Engineer: An arginine on the target touches both chains of this antibody Fv. What surrounds it?

The target is cytochrome c from a Xanthomonadales bacterium, possibly a single domain: MPLISPFRLRAQRLGLVAALLLASTSLAAQSVRPDQAIEYRQSVYQVILWNFQPLGAMARGRIPFDRTTFRRHAQRLANLSGHLLEGFPEGSDSGAETAAKAEIWENWADFESKMNDFRKASRELAVASRTEDFEALKTRFGAVGGTCKACHDSYKID

The starting design is: VH: EVKLVESGGGLVKPGGSLKLSCAASGFTSKDYLISWVRQTADKRLEWVASILGDKYAYYSGSVKGRFTISRDIARNILYLQMSSLRSEDTAMYYCARLPFLGSSDDHWGQGTLVTVSS VL: DVVVTQTPLSLPVSLGDQASISCRSSEVLNIFSFFSEYEWYLQKPGQSPKLLIYKASDRAPGVPDRFSGSGSGTDFTLKISRVEAEDLGVYYCFDDNMFSPKFGGGTKLEIK

Computed backbone of the complex, before any changes:
Amino acid sequence: MPLISPFRLRAQRLGLVAALLLASTSLAAQSVRPDQAIEYRQSVYQVILWNFQPLGAMARGRIPFDRTTFRRHAQRLANLSGHLLEGFPEGSDSGAETAAKAEIWENWADFESKMNDFRKASRELAVASRTEDFEALKTRFGAVGGTCKACHDSYKID
Amino acid sequence: EVKLVESGGGLVKPGGSLKLSCAASGFTSKDYLISWVRQTADKRLEWVASILGDKYAYYSGSVKGRFTISRDIARNILYLQMSSLRSEDTAMYYCARLPFLGSSDDHWGQGTLVTVSS
Amino acid sequence: DVVVTQTPLSLPVSLGDQASISCRSSEVLNIFSFFSEYEWYLQKPGQSPKLLIYKASDRAPGVPDRFSGSGSGTDFTLKISRVEAEDLGVYYCFDDNMFSPKFGGGTKLEIK
Repeated sequence: MPLISPFRLRAQRLGLVAALLLASTSLAAQSVRPDQAIEYRQSVYQVILWNFQPLGAMARGRIPFDRTTFRRHAQRLANLSGHLLEGFPEGSDSGAETAAKAEIWENWADFESKMNDFRKASRELAVASRTEDFEALKTRFGAVGGTCKACHDSYKID
Repeated sequence: EVKLVESGGGLVKPGGSLKLSCAASGFTSKDYLISWVRQTADKRLEWVASILGDKYAYYSGSVKGRFTISRDIARNILYLQMSSLRSEDTAMYYCARLPFLGSSDDHWGQGTLVTVSS
Repeated sequence: DVVVTQTPLSLPVSLGDQASISCRSSEVLNIFSFFSEYEWYLQKPGQSPKLLIYKASDRAPGVPDRFSGSGSGTDFTLKISRVEAEDLGVYYCFDDNMFSPKFGGGTKLEIK
């Protein structure tokens, strides 16, 4: 009777899962390379842009204001704003194509302060989006934009 | 009802300083983007600087580092502090509340003349 | 920085003619390109500029329907379907970027 035991097949599946988990933990222990950090922050910026554009379109009157949609994008923007700083480890001024100026790491305290202004303005917009009227939301959206410009004027290559 | 009145223009030598004022009435200027726009003798218009809310100031590249825009919220007055003035800064300086985020705002002061001459 | 090129610089017309004025904004690769939208102003002698068009194509209050704005991306046009004497003066386009706005060089609309 040449039947294969179902317990052997189950044990092989458990062994494969354990090996995949061990491989995953080994990869997670590796340090972040400069090219990976650059790709990370550029990717976070793309998701920020994706959510920033609809907010801008409503604020400028290009599309009708819809509070549910506005609130959804504002909440995402606030969450994403907390993910940028870790994408700027020391040494990531090079290693791949980047628009980031080396001055970021020479003036880290100022760069961090400008990033925190962005985080604060984004969080305030998200909170305001729940109840404040549209004219107030336009002013708060403008403030978020101002934090973006302040950082880019100092730290982004044209 | 919305009114903007500029003052403080005059004749100044190159390298000098001058402070312009813009008295706002009929609205709370803190709630709006307020801009300085200048017009040279050849009729070109140039955006100079803007202020939004309490602290967000923006400058054209031609004046960044030399000009400072500010606001006295309690008096509803805006300022343009100009330093290291050059002959190319000679212009009529307007204070304005212009379209912002889809508005049709169109409020200009009368202008104040700044002449920078040796 | 954004450069706005406005053409023509001088536009001589006869009353009743159609007039067309063009602006082209340089494209700066940054997130602020999402904020750009165009306005058109008319300045008559001795006056401050007056808004004609905002949001690229919306007429300001009190502006006659013979004025129309159009365009998208970096290219924008103002058309006057039938020029009247009150339309004479200098026209400016304005790239209304929230953070780095720029005027065009101006177009003088004048009688031939």

Analyst: All structures and binding outcomes here are computed, not measured. Numbering is sequential along each chain; H: and L: mark the binder's heavy and light chains, and target residues have no prefix.

That arginine is Arg60. It forms a salt bridge with L:Glu37 and backbone hydrogen bonds with CDR-L1, the first light-chain binding loop, while H:Leu101 rests against it. Nearby lie hydrophobic Leu49, Phe52 and Phe141, and a glycine-rich helical stretch from Lys138 to His152.

Engineer: The first round combines L:Asn30Glu, L:Phe35Leu and L:Lys55Leu. L:Phe35 packs against Phe52 and Phe141, L:Lys55 grazes Arg60 through Arg62, and L:Asn30 has no stable contact. Do they affect binding?

Analyst: They seem to: predicted binding weakens. The variant has no reliable placement on the target. Losing the ring may matter, but the substitutions cannot be separated.

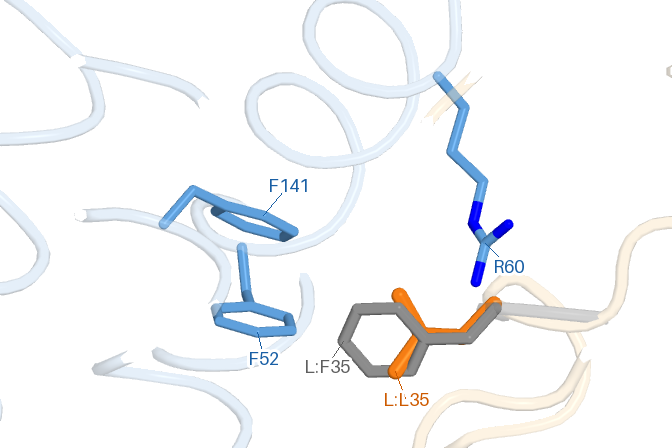
L:Phe35Leu beside Phe52, Arg60 and Phe141, with the old side chain gray, the new one orange and target residues blue. Each close-up shows one of several predicted models, with close polar atoms joined by dashes; the text counts only contacts that most of the models share.

Engineer: Next come H:Tyr56Leu, L:Asn30Gly and L:Ile31Arg. H:Tyr56 covers Ala143 and Thr147, and L:Ile31 meets Leu49, Cys148 and His152. Is binding worse or better?

Analyst: Worse, by prediction, and the pose is uncertain. Arginine may suit the isoleucine's largely nonpolar surroundings poorly, though either companion could contribute.

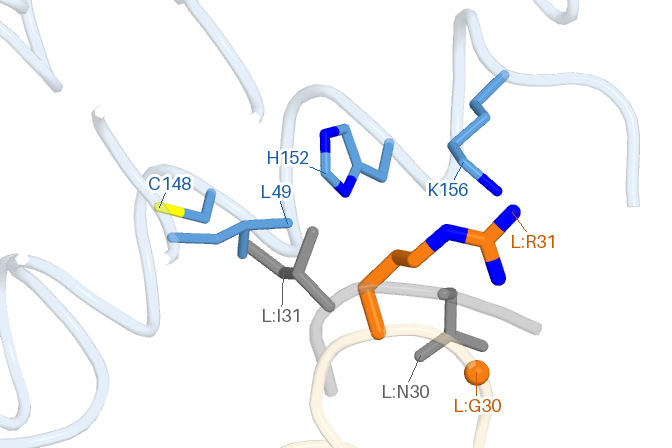
L:Ile31Arg and L:Asn30Gly with Leu49, Cys148, His152 and Lys156.

Engineer: Take H:Gly102Leu, L:Phe34Tyr and L:Ser100Arg. L:Phe34 lies against Leu49 and Gln53; the glycine brushes Ala59 and Arg60, and the serine Lys149. Do they leave binding better or worse than the running best?

Analyst: Worse, as modelled, so the starting design stays. There is no dependable pose to show which of these larger side chains is responsible.

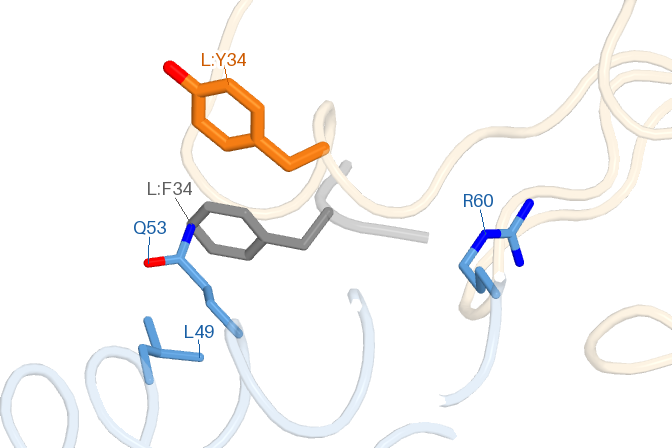
L:Phe34Tyr with Leu49, Gln53 and Arg60.

Engineer: L:Phe34Leu alone replaces that same ring on Leu49 and Gln53. Rank it against the running best.

Analyst: The variant is predicted to bind far more strongly and becomes the running best. Leucine packs against Phe52 and Gln53, keeping the position's backbone hydrogen bond to Arg60. Backbone hydrogen bonds also appear from H:Asp31 to Thr139 and H:Phe100 to Lys138, although L:Ile31 leaves Cys148 and His152, and L:Phe35 loses its bond to Arg60. A smaller hydrophobic side chain probably lets both chains settle better.

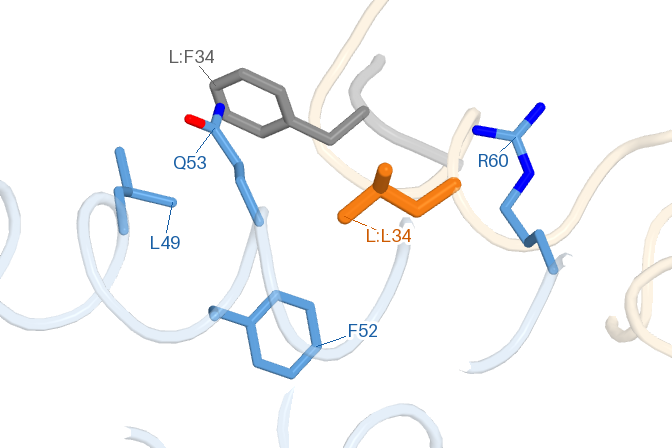
L:Phe34Leu with Leu49, Phe52, Gln53 and Arg60.

Engineer: Evaluate H:Asp31Ile, L:Phe32Trp and L:Phe99Val. The aspartate bonds to Thr139, L:Phe32 covers Cys148, Lys149 and His152, and L:Phe99 lies over Gly145, Gly146 and Lys149.

Analyst: Predicted affinity decreases sharply, with no trustworthy pose. Glycines leave a flat helix surface that a ring can cover and valine may not reach, which is one possible cause.

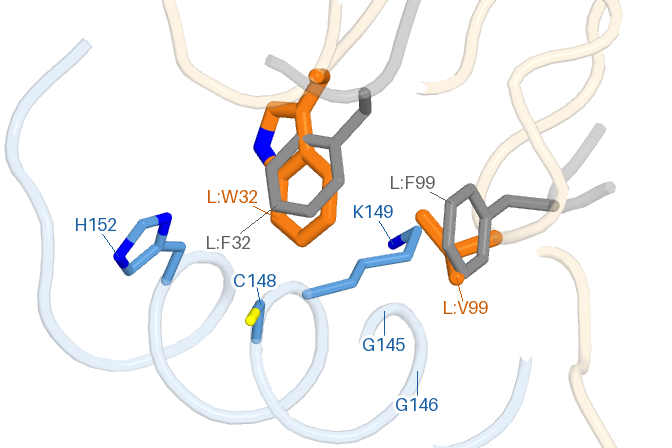
L:Phe32Trp and L:Phe99Val with Gly145, Gly146, Cys148, Lys149 and His152.

Engineer: Now H:Leu101Val, L:Phe32His and L:Met98Gln. H:Leu101 touches Ala59, Arg60 and Lys138, L:Phe32 its patch around Cys148, and L:Met98 Gly142. Where does this variant stand?

Analyst: Far behind the running best in predicted binding. Its placement is unresolved, but shortening one hydrophobic contact and making two others more polar plausibly costs packing.

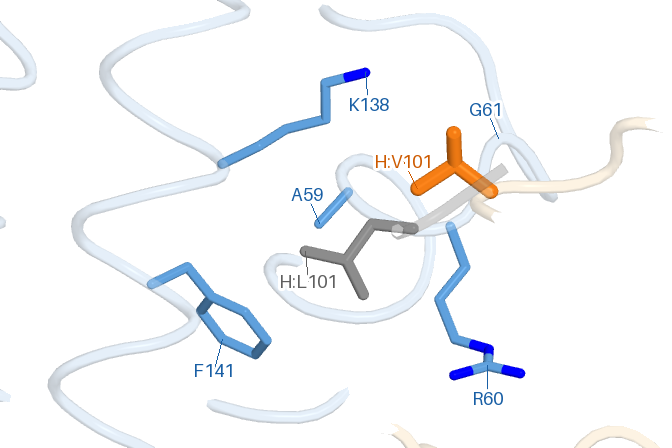
H:Leu101Val with Ala59, Arg60, Lys138 and Phe141.

Engineer: H:Gly102Phe replaces a residue that only skims Arg60. Does it affect binding?

Analyst: It seems to: modelled binding weakens greatly, and no clear pose emerges. Here the substitution stands alone, so I infer that the position lacks room for bulk or needs glycine's backbone freedom. Either would fit the earlier loss involving leucine there.

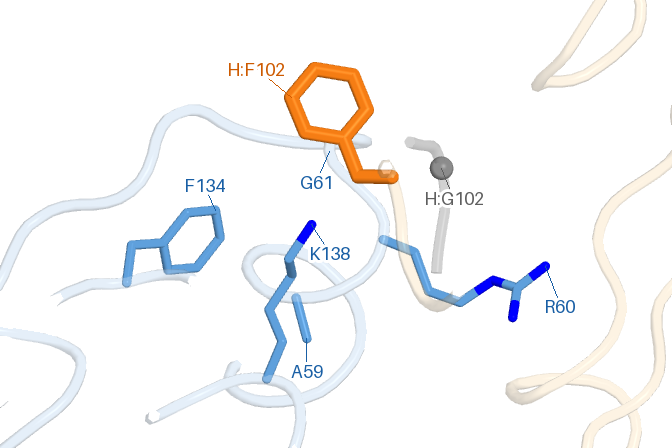
H:Gly102Phe with Ala59, Arg60, Gly61, Phe134 and Lys138.

Engineer: This round has H:Lys30Asp, H:Gly53Leu and L:Asp96Asn. Both heavy-chain residues just reach Thr139, while L:Asp96 has no lasting contact. Is binding worse or better?

Analyst: Better, by prediction, and all three carry forward. H:Leu53 packs against Thr139, while the other two positions make no new contacts. H:Leu52 gains Ala143 and L:Leu34 trades Gln53 for Phe141, though L:Ser36 loses its Arg60 bond and H:Lys55 nears the like-charged Lys120. Filling space beside Thr139 is a plausible reason, but it is not isolated.

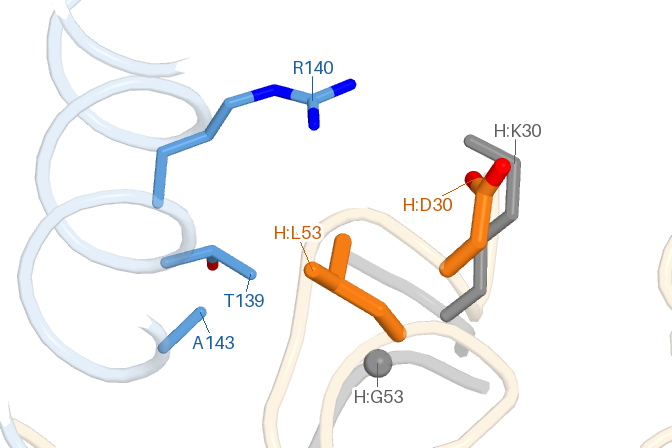
H:Gly53Leu and H:Lys30Asp with Thr139, Arg140 and Ala143.

Engineer: H:Leu101Asp changes the residue against Ala59, Arg60 and Lys138. Does that leave binding better or worse than the running best?

Analyst: Far worse, as computed. Aspartate forms a salt bridge with Lys138, but gives up the packing on Ala59 and Arg60 and sits near negative Glu135, and the pose shifts. Despite its basic neighbours, this spot appears to want nonpolar packing more than a complementary charge.

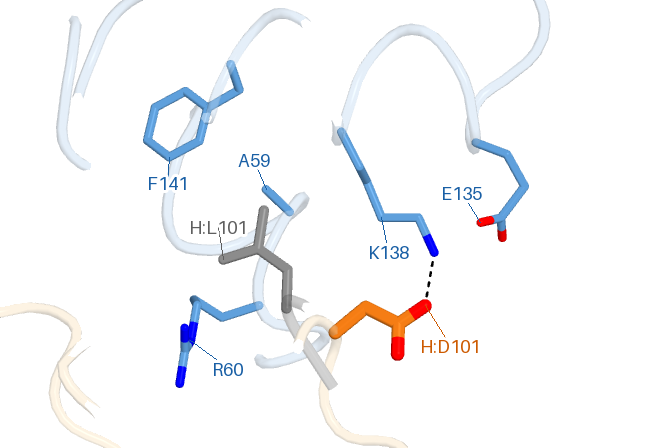
H:Leu101Asp with Ala59, Arg60, Glu135, Lys138 and Phe141.

Engineer: H:Tyr32His alters a ring in faint contact with Glu135 and Thr139. Which binds more strongly, the variant or the running best?

Analyst: Neither; their predictions look equivalent, and tyrosine stays. Histidine still brushes Thr139, suggesting that neither ring contributes much directly.

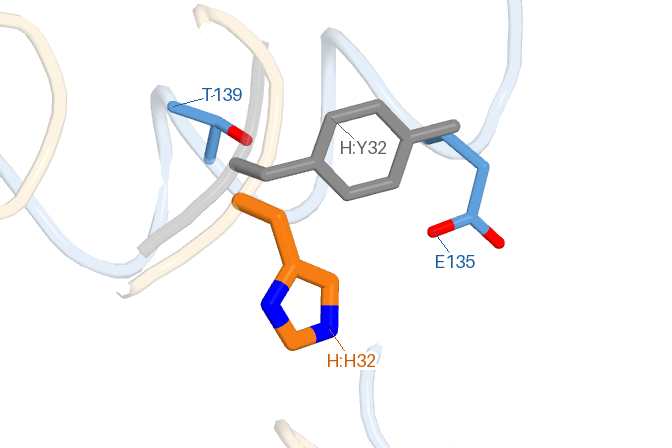
H:Tyr32His with Glu135 and Thr139.

Engineer: Evaluate H:Tyr58Thr, H:Leu101Phe and L:Leu34Tyr. H:Tyr58 grazes Gly146, H:Leu101 meets Ala59, Arg60 and Lys138, and L:Leu34 meets Phe52, Arg60 and Phe141.

Analyst: Expected affinity decreases. H:Thr58 loses touch with the target, while H:Phe101 keeps the leucine's contacts and adds Phe141. L:Tyr34 moves to Leu49 and Gln53, hydrogen-bonding to the latter instead of Arg60. That packing resembles the starting phenylalanine's, so a ring may fit poorly beside Phe52, though the other substitutions could share the blame.

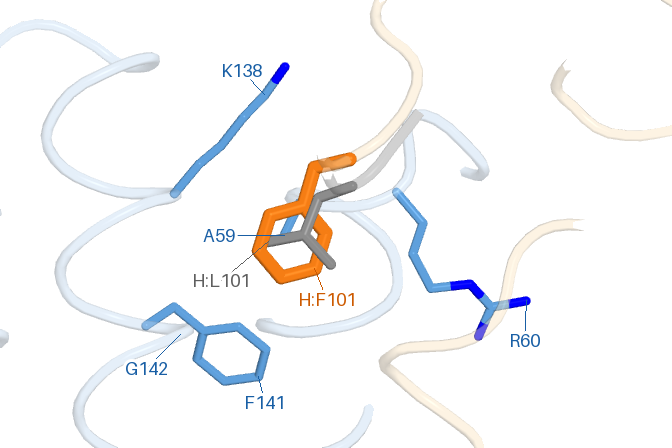
H:Leu101Phe with Ala59, Arg60, Lys138, Phe141 and Gly142.

Engineer: Consider H:Phe100Trp, L:Phe32Thr and L:Phe99Tyr. H:Phe100 has a backbone bond to Lys138, L:Phe32 covers Cys148, Lys149 and His152, and L:Phe99 covers Gly145, Gly146 and Lys149. Where does the variant stand?

Analyst: Far behind the running best, by prediction. H:Trp100 exchanges its bond for packing on Gly142, and L:Tyr99 adds a hydrogen bond to that glycine's backbone. But L:Thr32 holds no contact, and L:Leu34 loses its packing on Phe52, Arg60 and Phe141. Those losses probably outweigh the gains.

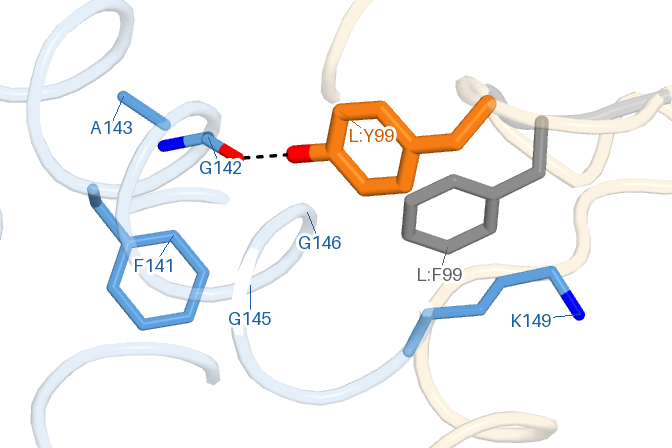
L:Phe99Tyr with Gly142, Gly145, Gly146 and Lys149.

Engineer: H:Ser29Leu, H:Ala57Lys and L:Ala56Ile all replace residues without stable target contacts. Do they affect binding?

Analyst: They seem to: predicted binding improves, making this the running best. Only L:Ile56 reaches the target, lightly, at Arg62. Elsewhere, H:Lys55 leaves Lys120 and forms a salt bridge with Asp117, and H:Tyr56 gains Gly146, while H:Leu52 loses Ala143 and L:Leu34 loses Phe141. The benefit may come indirectly from loop positioning, and no single substitution can claim it.

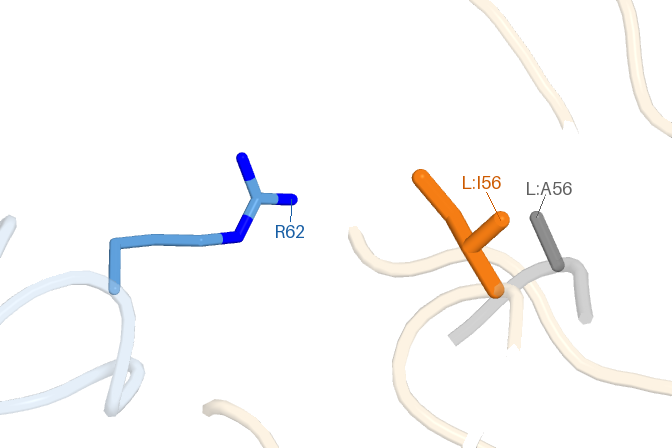
L:Ala56Ile with Arg62.

Engineer: H:Ile34Val, H:Pro99Gly and L:Asp58Glu also change residues with no lasting hold on the target. Is binding worse or better?

Analyst: Neither; the prediction is about unchanged, and they are not kept. The replacements also stay off the target, which may be why they matter little.

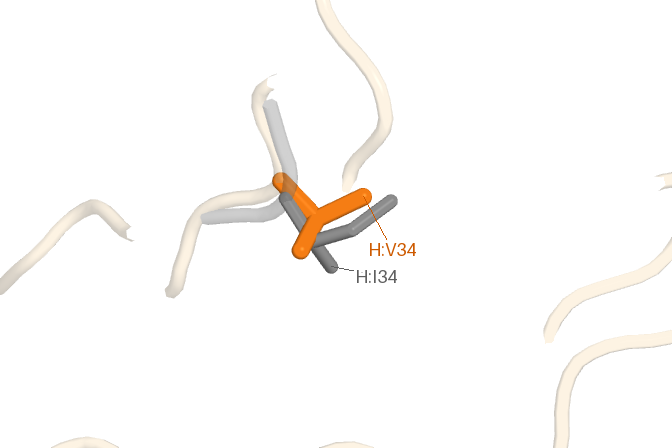
H:Ile34Val, with no target residue near enough to draw.

Engineer: L:Tyr38Arg changes a CDR-L1 residue with no consistent target partner. Does it leave binding better or worse than the running best?

Analyst: Neither; modelled binding looks about equal, so tyrosine remains. Arginine finds no partner either, so its charge apparently lies outside the working interface.

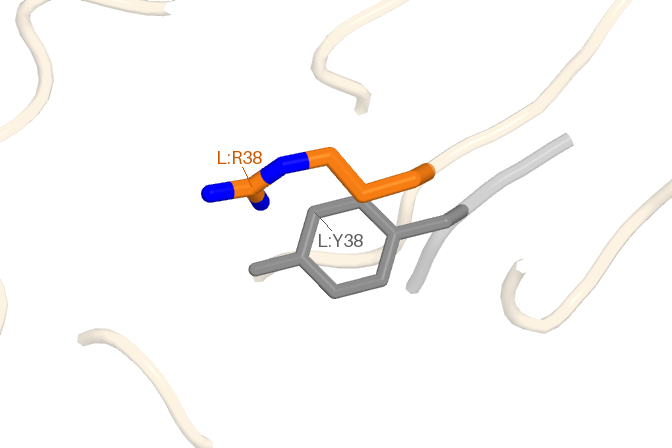
L:Tyr38Arg, with no target residue within drawing range.

Engineer: L:Phe32Trp, now alone, enlarges the ring on Cys148, Lys149 and His152. Rank it against the running best.

Analyst: They look equivalent in predicted binding, and phenylalanine stays. Tryptophan covers the same residues, so either large aromatic seems to serve. This points toward H:Asp31Ile or L:Phe99Val in the earlier loss, although the background design differs.

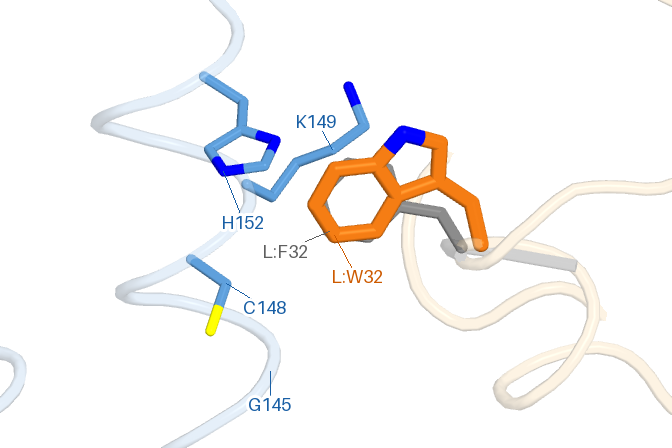
L:Phe32Trp with Gly145, Cys148, Lys149 and His152.

Engineer: Evaluate H:Tyr56Thr, H:Tyr58Leu and L:Phe35Ile. H:Tyr56 spans Ala143, Gly146 and Thr147, H:Tyr58 skims Gly146, and L:Phe35 contacts Phe52, Phe141 and Gly145.

Analyst: Computed affinity decreases steeply, and no reliable pose remains. Smaller side chains probably cannot cover the surface these rings do, but their individual shares are unknown.

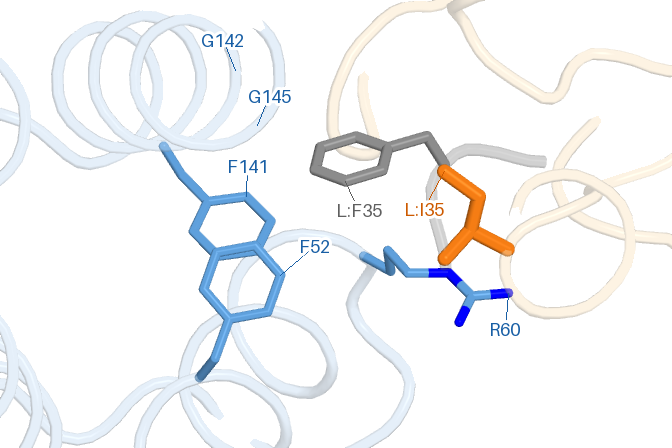
L:Phe35Ile, laid onto the earlier design's pose, with Phe52, Arg60, Phe141 and Gly145.

Engineer: Which design is best overall?

Analyst: The one carrying L:Phe34Leu, then H:Lys30Asp, H:Gly53Leu and L:Asp96Asn, then H:Ser29Leu, H:Ala57Lys and L:Ala56Ile. It is predicted to bind far better than the start, with a confidently modelled interface.

Its sequence is: VH: EVKLVESGGGLVKPGGSLKLSCAASGFTLDDYLISWVRQTADKRLEWVASILLDKYKYYSGSVKGRFTISRDIARNILYLQMSSLRSEDTAMYYCARLPFLGSSDDHWGQGTLVTVSS VL: DVVVTQTPLSLPVSLGDQASISCRSSEVLNIFSLFSEYEWYLQKPGQSPKLLIYKISDRAPGVPDRFSGSGSGTDFTLKISRVEAEDLGVYYCFDNNMFSPKFGGGTKLEIK

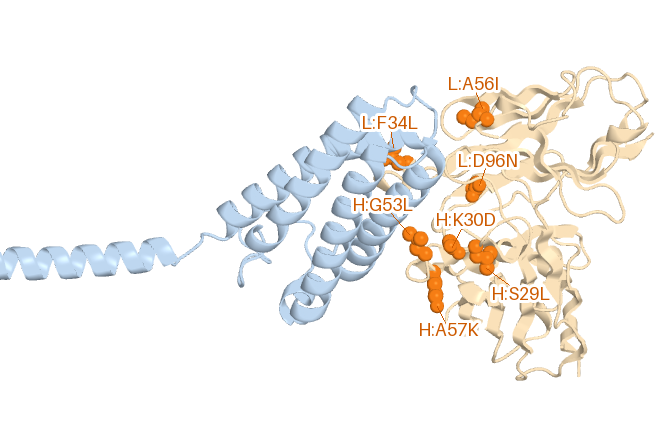
The whole final complex, with the target pale blue, the binder pale orange and side chains that differ from the start as orange spheres.

Engineer: What does this target want from a binder?

Analyst: The predictions favor hydrophobic packing of the appropriate size, supported by polar anchors. The clearest preferences are leucine over phenylalanine at L:34, beside Phe52; leucine over aspartate at H:101, between Ala59, Arg60 and Lys138; and glycine over a bulky residue at H:102.

Along the glycine-rich helix, they favor keeping aromatics at L:32, L:35, L:99 and H:56, with nonpolar L:Met98 on Gly142, H:Leu53 on Thr139 and, nearby, L:Ile31 on Leu49 and Phe52. That evidence comes mostly from grouped substitutions and is less certain. The modelled anchors are salt bridges from L:Glu37 to Arg60 and Arg62 and from H:Lys55 to Asp117, plus backbone hydrogen bonds to Arg60, Lys138 and Thr139.

The predictions disfavor rings at L:34, bulk at H:102, shrinking the contact aromatics, and giving up nonpolar packing to gain a salt bridge or hydrogen bond.